A minibinder against a bacterial glyoxalase

Our starting design is a 64-residue minibinder that lays its first strand alongside a strand of its target, a bacterial glyoxalase. Every structure here is generated by computer, and every effect on binding is predicted from those structures rather than measured.

The target sequence: MSIMGLSCIFPVPNIKKTEEFYVSKLEFRAVEYLECKEPHICLYKDNIEIILLQANTDKVLPNRKIYGYGYDAYLYTENQQLLEKKFVAKGIKIVKSLNMTDYQNKEFVIEDPDGRWLAFGLKVKN

The starting design: MINLRELAERYGVSTLFMLLVRNERGEREAVIMRLERSSDGRAFVPVPIAIVPAAEVDAPLRRR

Here is the predicted structure of the unmutated complex.
Amino acid sequence: MSIMGLSCIFPVPNIKKTEEFYVSKLEFRAVEYLECKEPHICLYKDNIEIILLQANTDKVLPNRKIYGYGYDAYLYTENQQLLEKKFVAKGIKIVKSLNMTDYQNKEFVIEDPDGRWLAFGLKVKN
Amino acid sequence: MINLRELAERYGVSTLFMLLVRNERGEREAVIMRLERSSDGRAFVPVPIAIVPAAEVDAPLRRR
Repeated sequence: MSIMGLSCIFPVPNIKKTEEFYVSKLEFRAVEYLECKEPHICLYKDNIEIILLQANTDKVLPNRKIYGYGYDAYLYTENQQLLEKKFVAKGIKIVKSLNMTDYQNKEFVIEDPDGRWLAFGLKVKN
Repeated sequence: MINLRELAERYGVSTLFMLLVRNERGEREAVIMRLERSSDGRAFVPVPIAIVPAAEVDAPLRRR
């Protein structure tokens, strides 16, 4: 057995609406499978894949709501400060400003249109 | 084995993960996972919740 890949799956109320945010604000590339038996959209940026899956509910329950804390994705980047500045300029909701965490990561956190939290960060080398 | 629609119906409010693997027969399978709190409450562990045929998800991997 070998591992070929890892992807996030975000079930969302409206895959086209969520796609618009990720493409226009976060600069993902999108491949749409709307005519498939199970409609979905695949989002790509660098080595990251997020699959938007059509959910039958208007409610999304991010990990922090289920477990009391936690993010829905962690995106590793060395360019945290530059990226945060770019995201602020685009009007993206910053829910945690760039900071040093207890676990020694430099990171910031955004909220997507469905209420999911995406962290952008990296462990600080000493 | 379930399809993506059934997956969305059961877990449509939750964030999920997909691990694409090649099994010992050389076949591609998508293992769908969810974080669950461990029984002692101290950790979150990825738990396999479904296997989806690779054909259902194959296009995302061909776009790499």

Binder Leu16, Met18, Leu20 and Arg22 pair, backbone to backbone, with the target stretch from Ser2 to Ile9. The binder's first helix lies by target Glu38 and Asn56, its other strands reach target Tyr67 and Tyr69, and its second helix and tail sit near target Tyr33 and Tyr44. Each mutant is made from the running best, initially this design.

Is the binder predicted to bind worse than the running best after we change leucine 19 to serine?

Result: Yes, it is predicted to bind worse. Binder Leu19, in the first strand, rests against target Leu6, while the serine mutant cannot be placed reliably. A small polar side chain probably gives up useful hydrophobic packing.

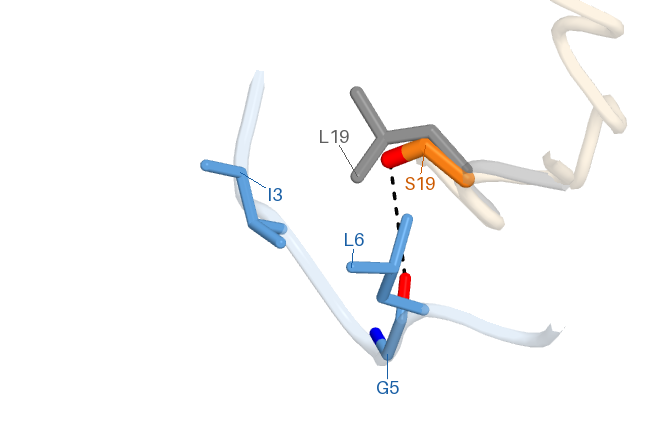
Leucine 19 to serine, with the old side chain in gray, the new one in orange, and target Ile3, Gly5 and Leu6 in blue. The close-ups each come from a single predicted structure, whose polar contacts are dashed; the text counts only contacts that most of the models share.

Where does a mutant combining arginine 22 to glutamate and phenylalanine 44 to valine stand?

Result: Level with the running best in predicted binding. Binder Glu22 keeps the backbone bond to target Ser2 and the contact with target Met4, neither of which needs a positive charge. In the third strand, binder Val44 reaches target Tyr67 but no longer Tyr69. Backbone bonds from binder Arg5 and Val13 also disappear, without evident net cost.

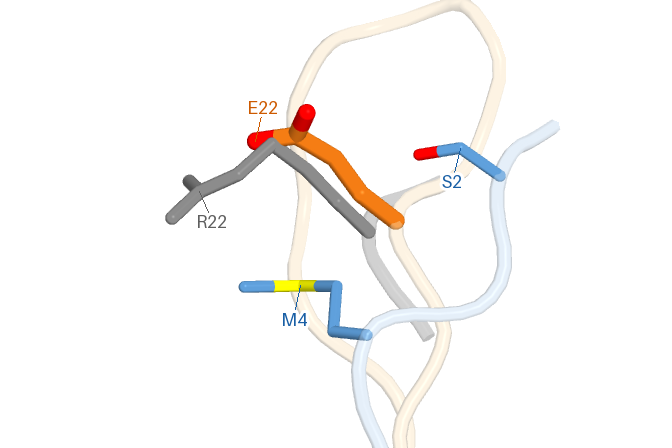
Arginine 22 to glutamate, beside target Ser2 and Met4.

Is leucine 16 to serine expected to increase affinity?

Result: No, a decrease is expected. Binder Leu16 both pairs with the backbone of target Ile9 and packs against that residue. With serine, no dependable arrangement emerges, suggesting that the side chain helps hold the strands together.

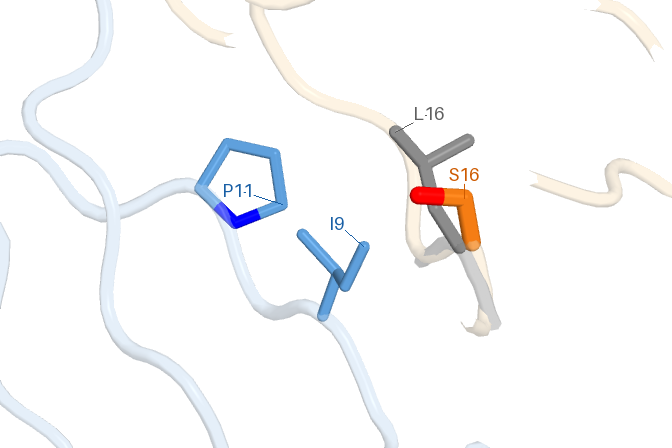
Leucine 16 to serine, near target Ile9 and Pro11.

What verdict would you give leucine 16 to alanine?

Result: Unfavourable; predicted binding goes down. Again the binder's placement is uncertain. Alanine is nonpolar, but its methyl group is probably too small to replace leucine against target Ile9.

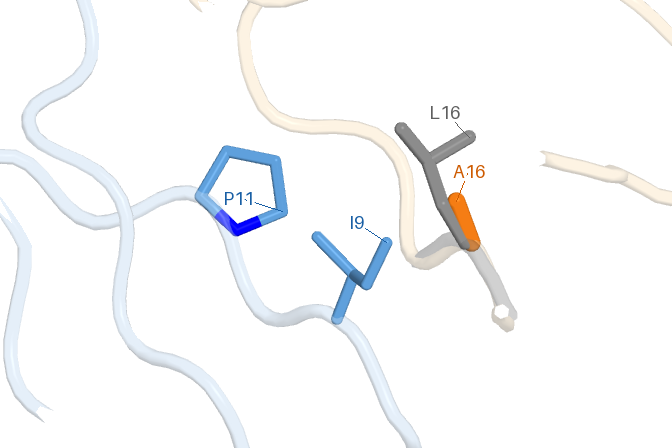
Leucine 16 to alanine, near target Ile9 and Pro11.

Does arginine 5 to glutamine make for a worse predicted binder?

Result: No, it is predicted to bind about the same. In the first helix, binder Gln5 keeps the backbone bond to target Glu38 and adds contact with target Ala55 and Asn56. Packing on target Ile9, Tyr33 and Asp72 is reduced elsewhere, so gains and losses may cancel.

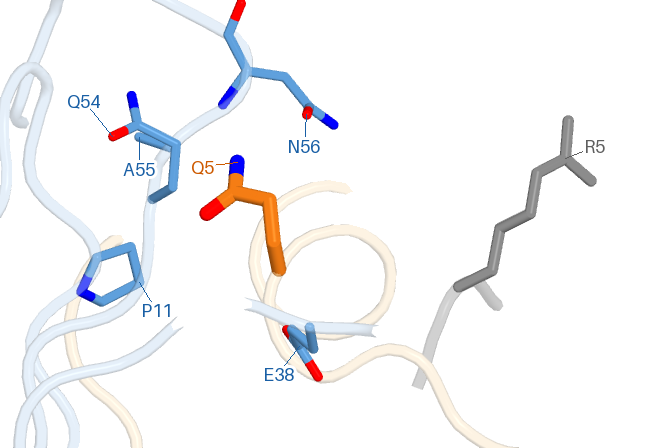
Arginine 5 to glutamine, with the old binder laid onto the new pose near target Glu38, Ala55 and Asn56.

Where would you place leucine 20 to glutamate relative to the running best?

Result: Level with it, by prediction. Like leucine, binder Glu20 pairs with the backbone of target Met4 and Gly5 and lies against Met4, and it now touches Gly5 too. This strand position seems to depend mostly on its backbone.

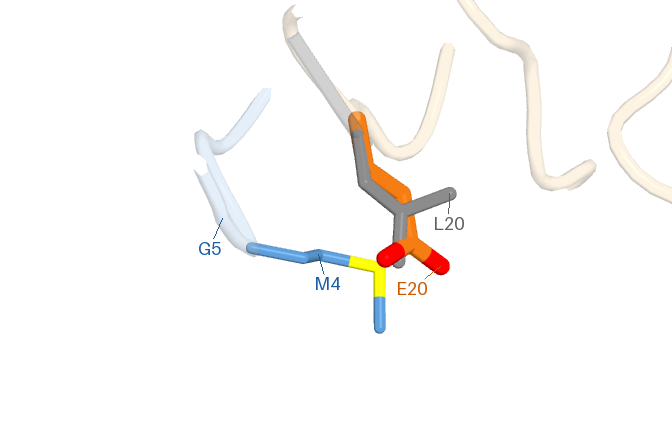
Leucine 20 to glutamate, beside target Met4 and Gly5.

Should we expect arginine 63 to threonine to raise affinity?

Result: No, no change is expected. Binder Arg63, in the tail, leans on target Tyr44, whereas threonine finds no lasting partner. That contact apparently contributes little in this design.

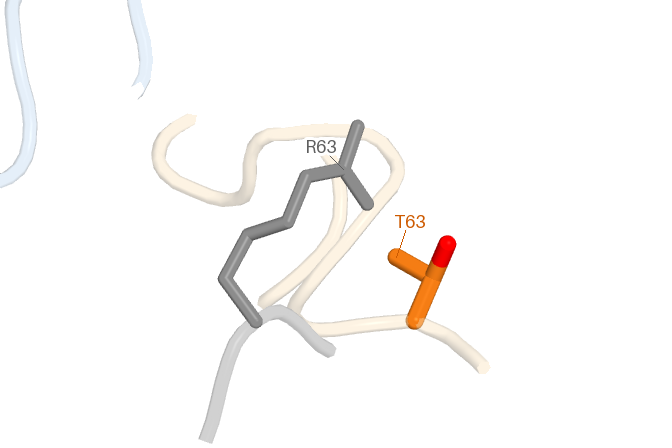
Arginine 63 to threonine, with the old binder laid onto the new pose and no target residue close enough to draw.

How would you judge leucine 16 to arginine?

Result: Strongly unfavourable; predicted binding falls a long way. The mutant has no trustworthy pose to inspect. A long, charged side chain plausibly fits badly where leucine meets the hydrophobic target Ile9.

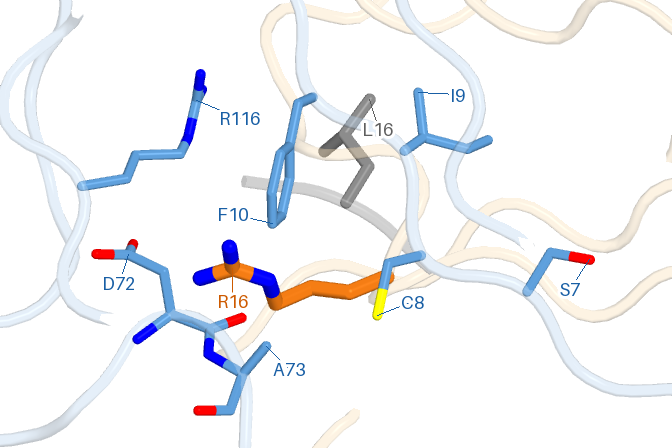
Leucine 16 to arginine, laid onto the earlier design's pose near target Ile9, Phe10, Asp72 and Arg116.

Is predicted binding worse after phenylalanine 17 to tyrosine together with valine 21 to isoleucine?

Result: No, it is predicted to be better, and this mutant becomes the running best. Binder Phe17 only grazes the target strand. Tyr17 packs against target Cys8 and hydrogen-bonds to target Asn63 and the backbone of target Asp72. Binder Ile21 touches target Met1, as valine does. Elsewhere, binder Glu9 loses its bond to target Asn56, and binder Leu35 its packing on target Tyr67. The new hydroxyl is a tempting explanation, but neither first-strand mutation is tested alone, so the credit belongs to the pair.

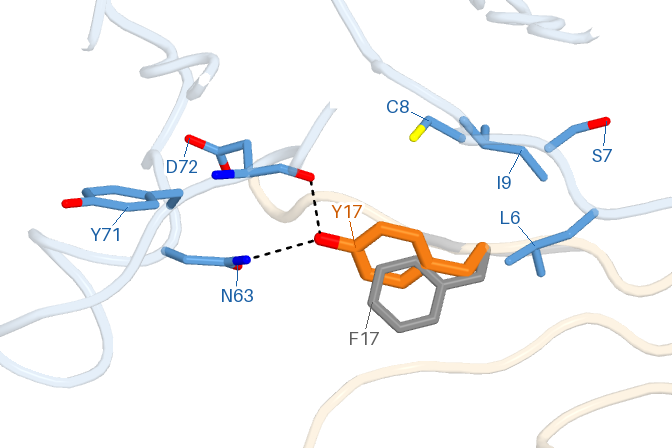
Phenylalanine 17 to tyrosine, among target Cys8, Asn63 and Asp72.

Where does phenylalanine 44 to leucine stand against this running best?

Result: Ahead in predicted binding, so we carry it forward. Binder Leu44 lies against target Tyr67 and Tyr69, just as phenylalanine does. The contacts alone do not explain the gain, though leucine may fit the rings more comfortably.

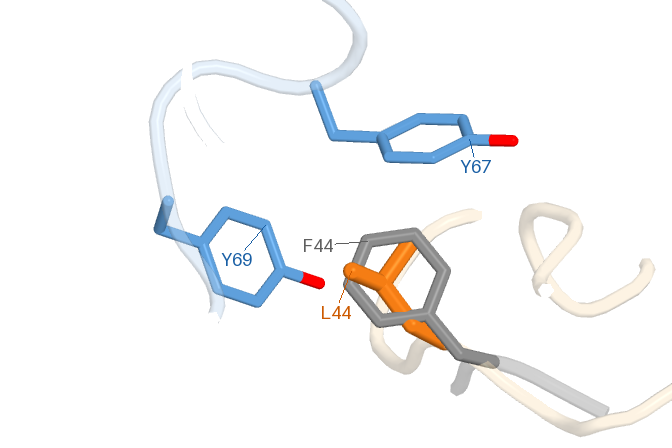
Phenylalanine 44 to leucine, beside target Tyr67 and Tyr69.

Is proline 60 to phenylalanine expected to increase affinity?

Result: Yes, an increase is expected, and the mutation is kept. In the running best, binder Pro60 in the second helix has no persistent target contact; phenylalanine reaches target Glu38. Binder Arg5 gains a bond to the backbone of target Gln54, and binder Glu9 regains target Asn56, while binder Arg5 and Val13 lose some packing. The larger nonpolar surface may help, as may removing proline from a helix.

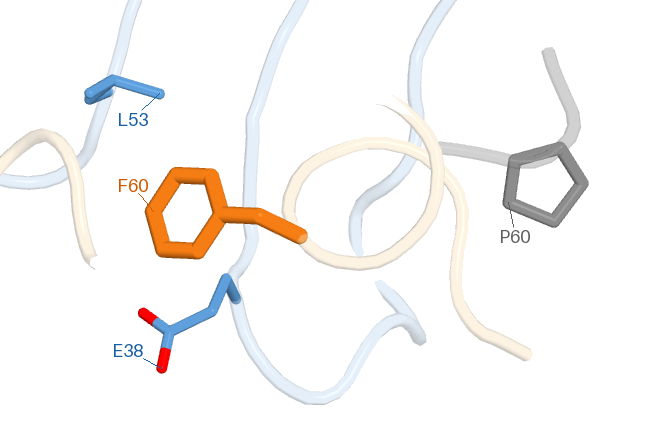
Proline 60 to phenylalanine, with the old binder laid onto the new pose near target Glu38 and Leu53.

What is your verdict on phenylalanine 60 to isoleucine?

Result: Neutral; predicted binding is flat, and phenylalanine stays. Binder Ile60 also rests on target Glu38, which suggests that an aromatic ring is not essential here.

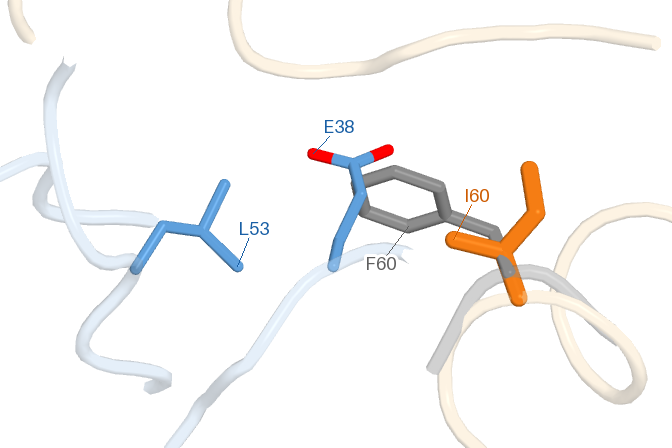
Phenylalanine 60 to isoleucine, near target Glu38 and Leu53.

Does glutamate 9 to glutamine leave us with a worse predicted binder?

Result: Yes, it is predicted to bind worse. Binder Glu9, in the first helix, hydrogen-bonds to target Asn56, which glutamine only brushes. The side chains are similar in size, so the charged carboxylate may be the better partner for that amide.

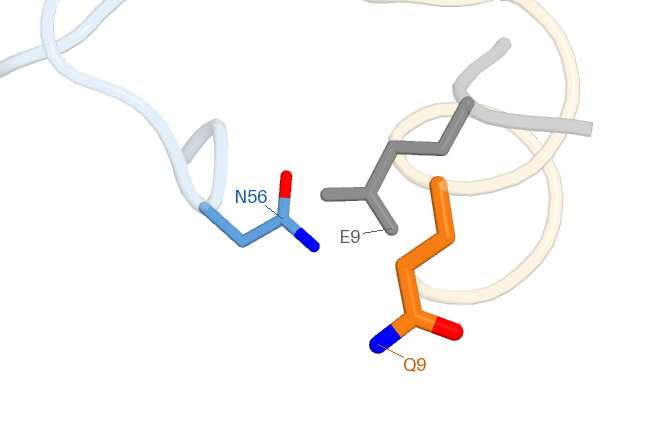
Glutamate 9 to glutamine, with the old binder laid onto the new pose beside target Asn56.

Can you tell me where arginine 62 to asparagine stands?

Result: Behind the running best, by prediction. In the tail, binder Arg62 skims target Cys36, and asparagine skims target Tyr33. The cost may arise elsewhere: although binder Leu4 gains a backbone bond, binder Arg5 loses its salt bridge to target Glu38 and its bond to target Gln54, and binder Phe60 comes off Glu38.

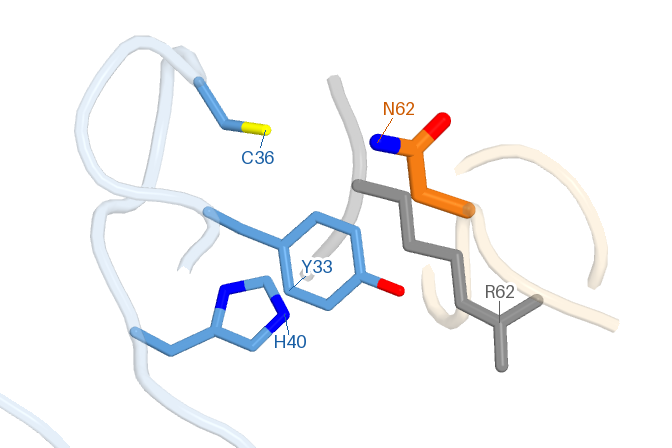
Arginine 62 to asparagine, near target Tyr33, Cys36 and His40.

Would you expect asparagine 3 to histidine to raise affinity?

Result: No, a decrease is expected. Binder Asn3, just before the first helix, lightly touches target Glu38, while histidine holds no steady contact. Binder Arg5 trades its bond to target Gln54 for packing on Glu38. These small shifts do not clearly explain the decline.

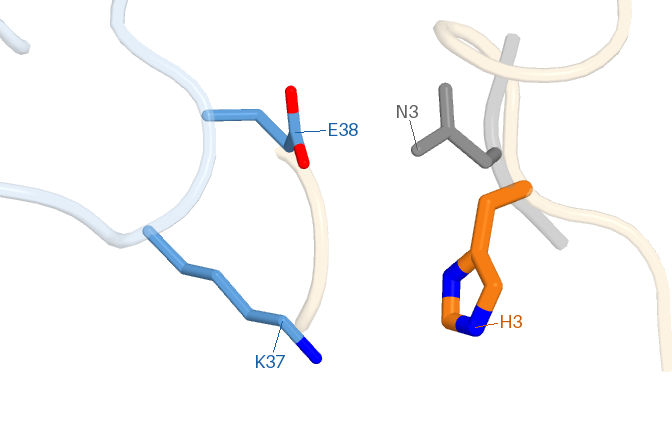
Asparagine 3 to histidine, near target Lys37 and Glu38.

What verdict would you give serine 14 to aspartate combined with arginine 64 to leucine?

Result: Unfavourable; predicted binding goes down. In its loop, binder Asp14 keeps serine's bonds to target Leu61 and Arg116 and adds contact with target Val60. At the chain's end, binder Leu64 packs against target His40 and Ile51, where arginine only grazes target Tyr33. Yet binder Thr15, Leu19 and Phe60 lose packing on target Asp72, Ile3 and Glu38, respectively. Those losses may outweigh the gains, and we cannot blame either mutation alone.

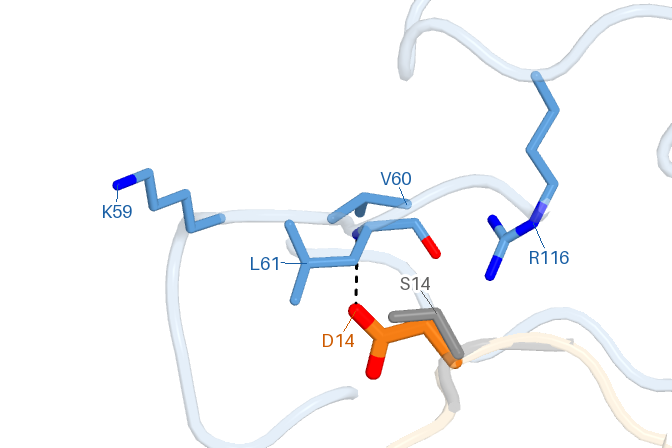
Serine 14 to aspartate, among target Val60, Leu61 and Arg116.

Is the binder predicted to be worse after arginine 62 to glycine?

Result: No, it is predicted to bind better and becomes the running best. Binder Gly62, like arginine, hardly meets the target. Binder Arg5, Val13 and Leu20 gain packing on target Glu38, Pro11 and Gly5, respectively, although the bond to target Gln54 goes. Since asparagine fares worse here, simply removing arginine is an unlikely explanation; glycine's backbone freedom may let the binder settle.

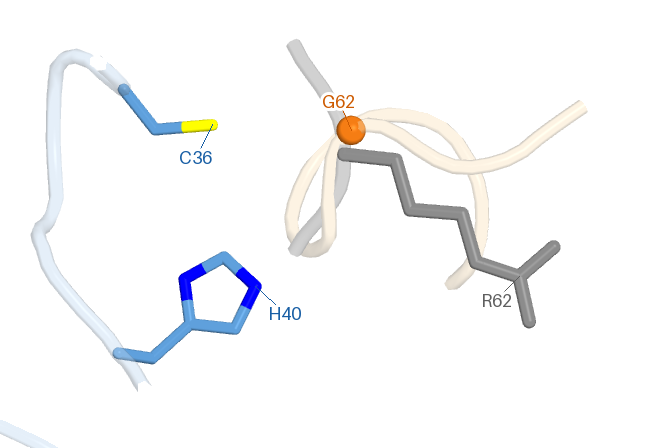
Arginine 62 to glycine, near target Cys36 and His40.

Where does methionine 18 to leucine stand relative to the running best?

Result: Far behind in predicted binding. Binder Leu18 keeps the backbone pairing with target Ser7, but its packing moves from Ser7 to target Ile9. Binder Asn3 loses a bond to target Glu38, and binder Tyr17 and Leu19 lose packing on target Asp72 and Ile3. Branched leucine may disturb a fit that slender, flexible methionine allows.

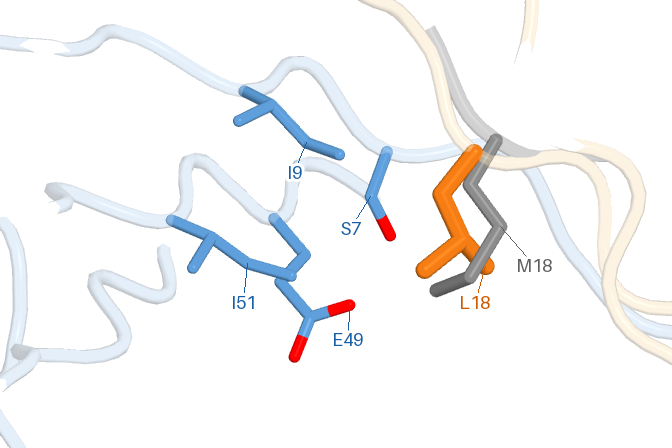
Methionine 18 to leucine, among target Ser7, Ile9, Glu49 and Ile51.

The overall best carries phenylalanine 17 to tyrosine, valine 21 to isoleucine, phenylalanine 44 to leucine, proline 60 to phenylalanine and arginine 62 to glycine. It is predicted to bind far better than the start, and its interface is modelled with confidence.

Its sequence: MINLRELAERYGVSTLYMLLIRNERGEREAVIMRLERSSDGRALVPVPIAIVPAAEVDAFLGRR

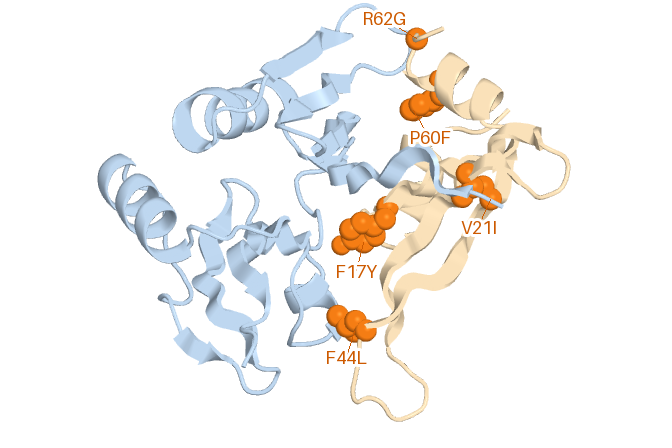
The whole final complex, with the target in pale blue, the binder in pale orange, and side chains that differ from the start as orange spheres.

So what does this target want from a binder? The predictions favour a strand paired along target Ser2 to Ile9, with leucine at binder positions 16 and 19 and methionine at 18. Tyrosine at 17, which reaches polar partners, and isoleucine at 21 are favoured as a pair. Around that strand, they favour binder Glu9 facing target Asn56, binder Asn3 near target Glu38, and binder Leu44 against target Tyr67 and Tyr69, along with a sizeable nonpolar side chain at binder position 60 and glycine at 62.

Binder positions 5, 20, 22 and 63 appear tolerant of the replacements tried. The predictions argue against small or charged side chains at binder position 16, serine at 19, leucine at 18, glutamine at 9, histidine at 3, asparagine at 62, and aspartate at 14 combined with leucine at 64.